Scientist: A phenylalanine on one of the target's strands sits amid a cluster of binder side chains. The target is a VOC family protein from Bacteroidota, and the design is a 93-residue minibinder.

Target: MAKTSYIPEGYNAVIPALAFKGADAAIKWYKNVFDAKEKMRFDNPDKTVAHAELTIGDDVIMLSEENPEFNKSPKTLKGNSVTLCMYVPDVDATIKKALDNNAKLIKPAEDQFYGDRSGRIEDPFGYLWIISTHVRDVSEEEMKKAMEEMAHEHA

Starting binder: SLPLAEALLKQMFSSDTGDYSLSMPASEPTYRRIVAMTERLFRKKTGGEASVSEEHADAEGTRVIELTARRLDVVIRFSPDGRARVDSRRKPQ

A model of the two together, with the target as the first chain:
Amino acid sequence: MAKTSYIPEGYNAVIPALAFKGADAAIKWYKNVFDAKEKMRFDNPDKTVAHAELTIGDDVIMLSEENPEFNKSPKTLKGNSVTLCMYVPDVDATIKKALDNNAKLIKPAEDQFYGDRSGRIEDPFGYLWIISTHVRDVSEEEMKKAMEEMAHEHA
Amino acid sequence: SLPLAEALLKQMFSSDTGDYSLSMPASEPTYRRIVAMTERLFRKKTGGEASVSEEHADAEGTRVIELTARRLDVVIRFSPDGRARVDSRRKPQ
């Protein structure tokens, strides 16, 4: 039977591949603020990052210095259509650390009806993050009631 | 992964200019494979005018192998924390 997985050990099925203006600084920032661990790094002769991989928890993200022939950073695009969602042990601590390190607050952390405490930031490189801590399990019945109450408020 | 590391090592040796660097975690067996691949690619690139040092430890306990040729030096390092690193340095003609 399948003794070789179609996913290499230690990799996820979907992997964000992020381009940066300043990928070296981004790696340092994610290691500091998101407690990311360096998995692999290959540098160009000019010391820019040709390819790097970090883990956040058990998941891999890929990083590189932007190359206009293939990819552009949010700074170069002057925008970003993707928001990355991640769970952390303490969303308040993580957001505070991000803001202390030049992230922008988009939405303060608050408890959501579905059991997460979530906030939103933009990192210094232009990527958008929803950062969450799961703080309680919400029953299907409780979820249904909350959604019904929200529907009445907007009707 | 080890196949990606081999592809990146091949890229490191394909250029006649520029200094490249690869860093990754490695078990002892993985480190030995990185050494073997790097030595093979180095000898192919340099055509046999090559010096390969014995493995030795530096002051921090990092194990080091130095590959030296007329126009290219490569250093392989294996640090106590389990990271392998391969660095190339082109030398002037």

Colleague: That is the target's F42. The binder's first strand pairs with the strand carrying it, and the binder's first helix lies over F42 and neighbouring M40. All structures here are computed, so every effect on binding is a prediction, not a measurement.

Scientist: What is the predicted verdict on the binder change L22I: a help, a hindrance, or neither?

Colleague: A hindrance. L22, in the binder's first strand, rests against target F42. The isoleucine candidate has no reliable bound structure, so I can only infer that branching nearer the backbone spoils the fit.

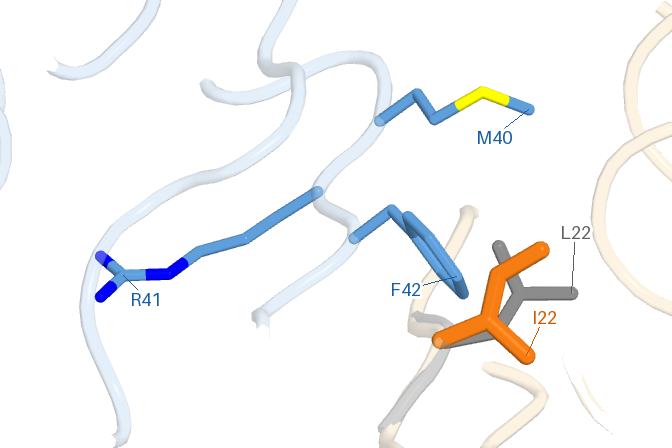
L22I near target M40, R41 and F42, with the old side chain gray, the new one orange and target residues blue. Here and below, any dashes link polar atoms that lie close in one sampled model; the description keeps to bonds found in a majority of the models.

Scientist: Claim: Y20R is predicted to bind better than the running best. Agree or disagree?

Colleague: Disagree; it is predicted to bind worse. Y20, on the same binder strand, lies against target F42, N44 and P45. The arginine candidate cannot be placed confidently; a flexible, charged side chain may be a poor substitute for the ring.

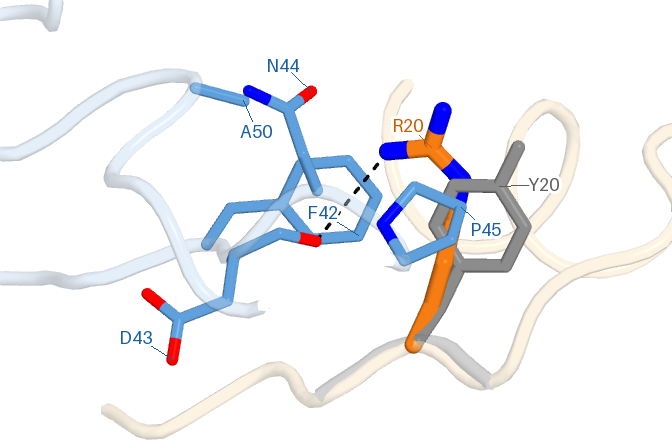
Y20R beside target F42, N44 and P45.

Scientist: I only have budget for predicted improvements. Does L8F/Q11P/T30E/E49D qualify?

Colleague: It doesn't; predicted binding goes down. Binder L8 and Q11 meet target F42 from the first helix, while T30 and E49 have no lasting contact. The new binding geometry is uncertain. Proline could disrupt the helix, but no change is isolated.

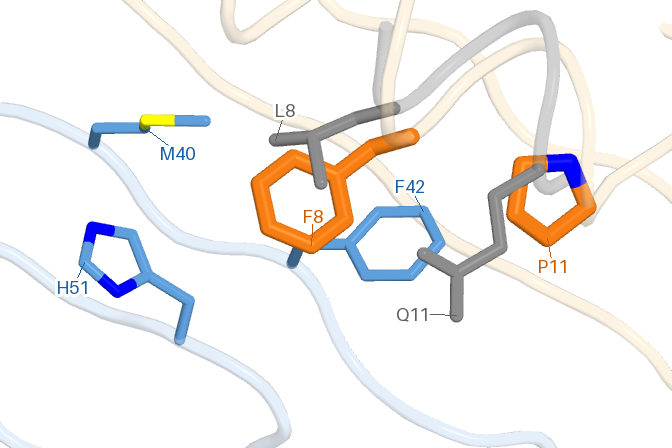
L8F/Q11P with target M40, F42 and H51.

Scientist: Tell me whether L4D/A5V/Y20Q/S23M gains or loses predicted affinity.

Colleague: It loses a great deal, and no dependable complex emerges. Beforehand, binder L4 covers target M40, which A5 only grazes, and binder S23 makes a backbone hydrogen bond with target R41. Placing a charge beside methionine and removing the Y20 ring are both plausible costs.

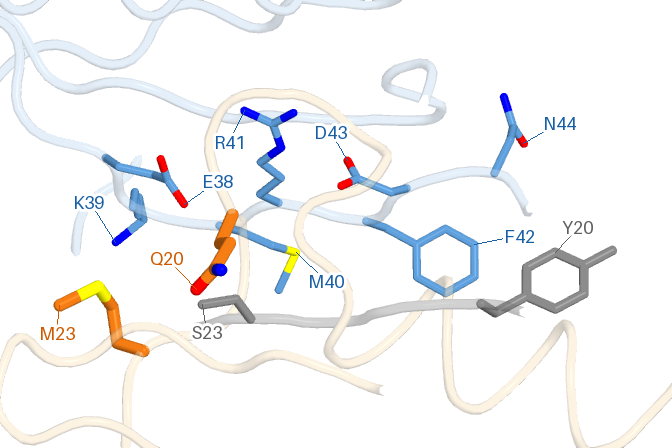
Y20Q/S23M laid onto the earlier design's pose, along target E38 to N44.

Scientist: Is P25Q expected to help, hinder, or neither?

Colleague: It is a large predicted help, and becomes the running best. Binder P25, in the first strand, leans on target K39; Q25 instead makes a backbone-to-backbone hydrogen bond with it. Proline lacks an amide hydrogen and restricts the backbone, so replacing it probably lets the strand pairing extend.

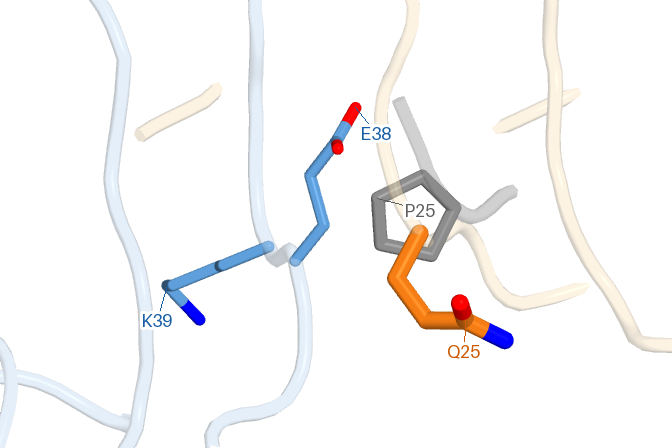
P25Q beside target E38 and K39.

Scientist: With Q25 carried forward, suppose I claim L8W binds better still. Agree?

Colleague: Disagree; modelled binding is worse. Tryptophan keeps leucine's contact with target F42 and reaches target A50, but binder Q11 loses its hold on F42. The bulky ring may crowd out its helix neighbour.

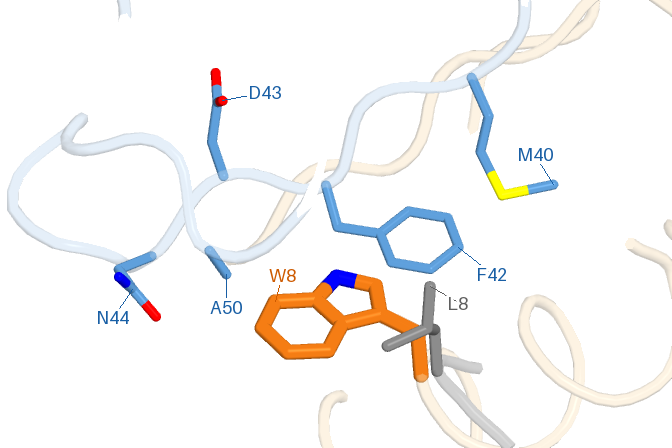
L8W with target M40, F42 and A50.

Scientist: Does L4I/Q11F/M24F/Q25D earn a place in my budget?

Colleague: No; predicted binding falls sharply. Each changed residue keeps its target partners: M40 and H51 for I4, F42 for F11, M40 for F24, and K39 for D25. Elsewhere, binder S1 loses target Y11 while binder R33 gains it, and binder Y20 loses target F42 while binder A7 gains it. That suggests a shifted binder, with no single change clearly responsible.

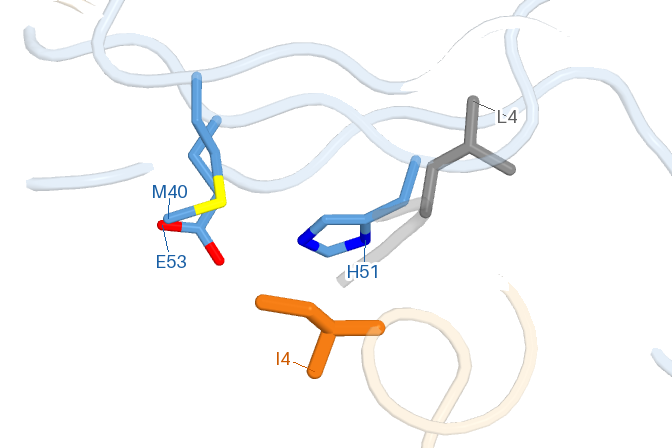
L4I near target M40, H51 and E53, with the old binder laid onto the new pose.

Scientist: Does A5V/L8M/T38V/Q93R gain or lose affinity?

Colleague: Neither; computed affinity is about unchanged, so the running best stays. Binder M8 reaches target M40 and H51 as well as F42, but binder L4 loses its packing with target M40, and S1 with target Y11, perhaps cancelling any benefit. Binder V5 only brushes M40, and V38 and R93 make no sustained contact.

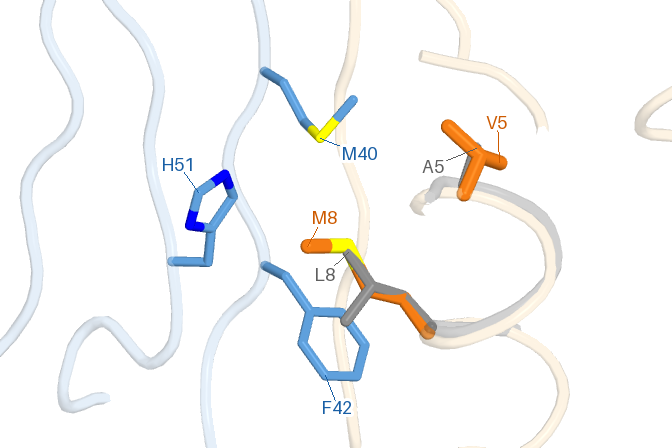
A5V/L8M with target M40, F42 and H51.

Scientist: And your verdict on R83N?

Colleague: Neither help nor hindrance, by prediction, and it isn't kept. R83, in the binder's fifth strand, forms a salt bridge with target E38 and a hydrogen bond to its backbone. Asparagine gives these up, suggesting they add little, perhaps because water competes for such polar groups.

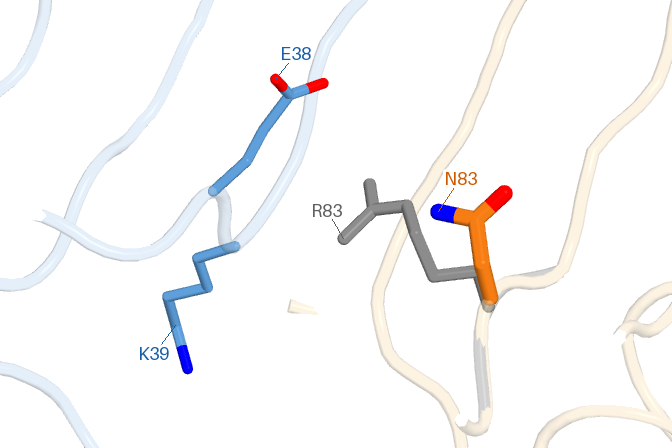
R83N near target E38 and K39.

Scientist: Claim: L8A beats the running best. Agree or disagree?

Colleague: Disagree; predicted binding is about equal, so leucine stays. Even alanine touches target F42. Binder L22 picks up target M40 while binder L4 loses target H51, so nearby adjustments may compensate for the smaller side chain.

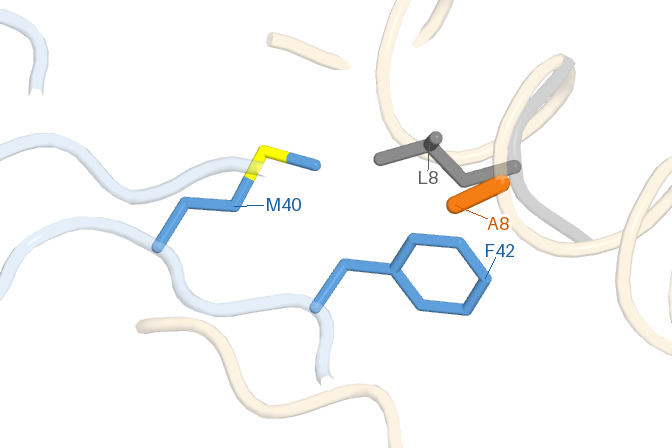
L8A beside target M40 and F42.

Scientist: Would M12W/G18I/D19T/Q25E qualify as an improvement?

Colleague: It wouldn't; expected binding drops steeply. Binder positions 12, 18 and 19 only skim the target around F42 to P45, and I18 loses even that. Binder E25 keeps the backbone bond to target K39 and packs against it, while Q11 comes off target F42. These modest differences don't explain so large a drop.

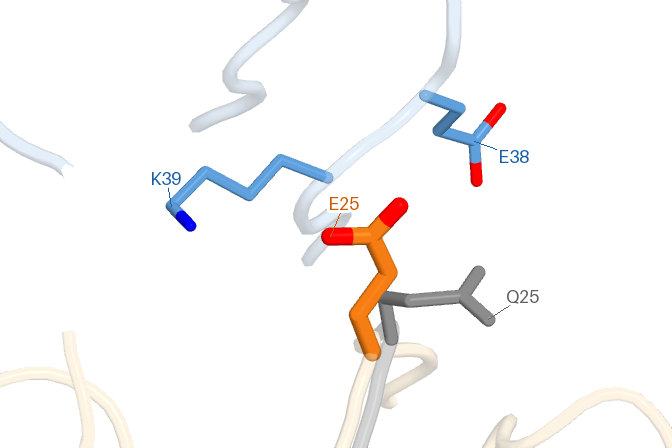
Q25E with target E38 and K39.

Scientist: Tell me whether S1Y gains or loses affinity.

Colleague: It loses predicted affinity. At the binder's tip, tyrosine retains serine's backbone hydrogen bond and packing with target Y11, and adds target P8. The contacts offer no reason for the loss.

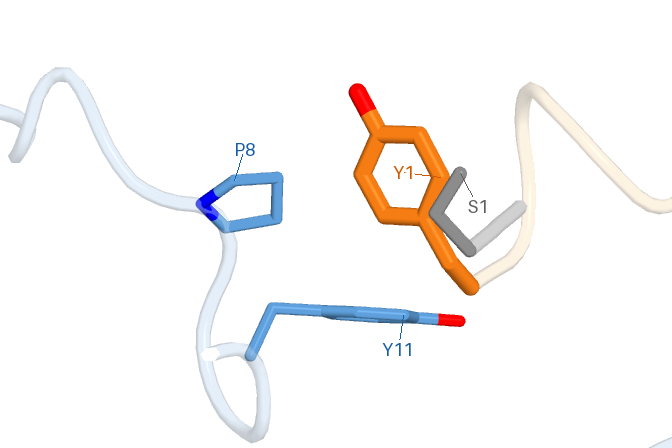
S1Y beside target P8 and Y11.

Scientist: Is L8N a help, a hindrance, or neither?

Colleague: A predicted hindrance. Asparagine still meets target F42, as leucine does. Since alanine is tolerated, lost bulk is an unlikely cause; more probably, the polar amide gives up water and gets little back from the ring.

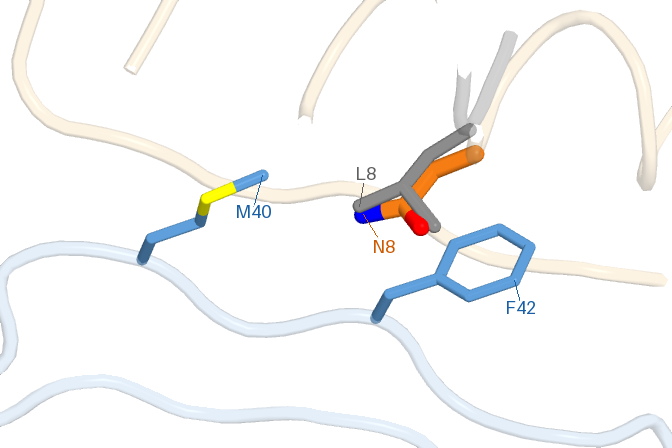
L8N near target M40 and F42.

Scientist: Say I claim L4Q is the better binder. Do you agree?

Colleague: No; it is modelled as about equal, and isn't carried forward. This helix position trades packing against target M40 and H51 for a hydrogen bond to target Y11, while binder M12 settles against target F42. The exchange appears roughly even.

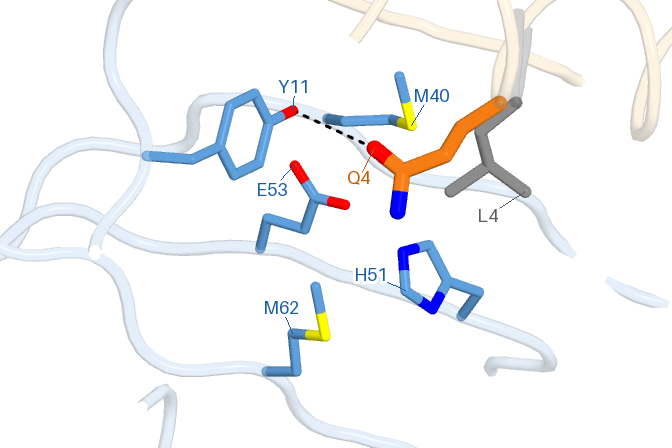
L4Q with target Y11, M40 and H51.

Scientist: Does L8F/F13I/T68V/R77S qualify for my budget?

Colleague: It qualifies; predicted binding goes up, and it becomes the running best. Where L8 meets only target F42, F8 spans M40, F42 and H51. The other changed positions have no consistent target contact before or after. The flat ring plausibly suits this patch, though it can't take sole credit. If so, the earlier candidate containing L8F may suffer from its companion changes, perhaps Q11P.

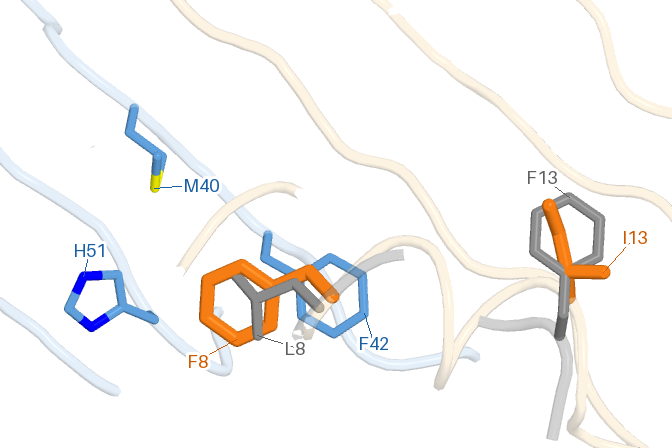
L8F/F13I with target M40, F42 and H51.

Scientist: From that design, does L4Y/Y20W/S21D/M24Q gain or lose affinity?

Colleague: It loses heavily in the predictions. In the running best, binder L4 and M24 cover target M40, Y20 lies against target F42 and P45, and S21 pairs with the backbone of target D43. The candidate has no trustworthy placement, so crowding by larger rings and loss of nonpolar cover are only possibilities.

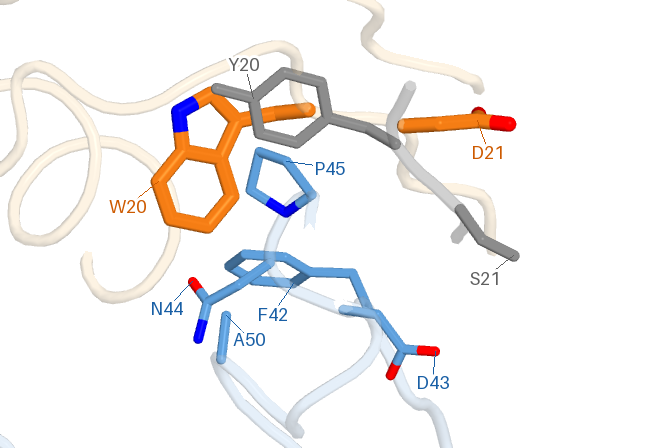
Y20W/S21D near target F42, D43, N44 and P45.

Scientist: Which design is best overall?

Colleague: The one carrying L8F/F13I/P25Q/T68V/R77S. It is predicted to bind far better than the start, with a confidently modelled interface.

Final binder: SLPLAEAFLKQMISSDTGDYSLSMQASEPTYRRIVAMTERLFRKKTGGEASVSEEHADAEGTRVIELVARRLDVVISFSPDGRARVDSRRKPQ

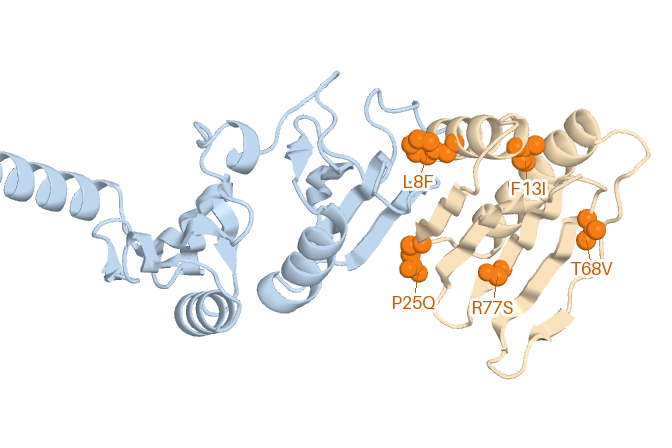
The whole final complex, with the target pale blue, the binder pale orange and side chains that differ from the start as orange spheres.

Scientist: So what does this target want from a binder?

Colleague: The predictions favor a strand paired with its own, with binder S21, S23 and Q25 bonding through the backbone to target D43, R41 and K39. Glutamine in place of proline at 25 is the clearest gain. Acidic residues there keep the bond, but appear only in combinations that fare far worse.

They also favor largely nonpolar cover over target M40, F42 and H51, supplied by binder L4, F8, Y20, L22 and M24, with Q11 alongside. Position 8 tolerates alanine and carries phenylalanine in the best design, but tryptophan and asparagine are disfavored. Position 20 prefers tyrosine to arginine, 22 prefers leucine to isoleucine, and 1, against target Y11, prefers serine to tyrosine. There is latitude at 4, which accepts glutamine, and at 83, whose salt bridge looks dispensable. Avoid judging a change by added contacts alone, since a larger side chain can touch more of this target and still lower predicted binding.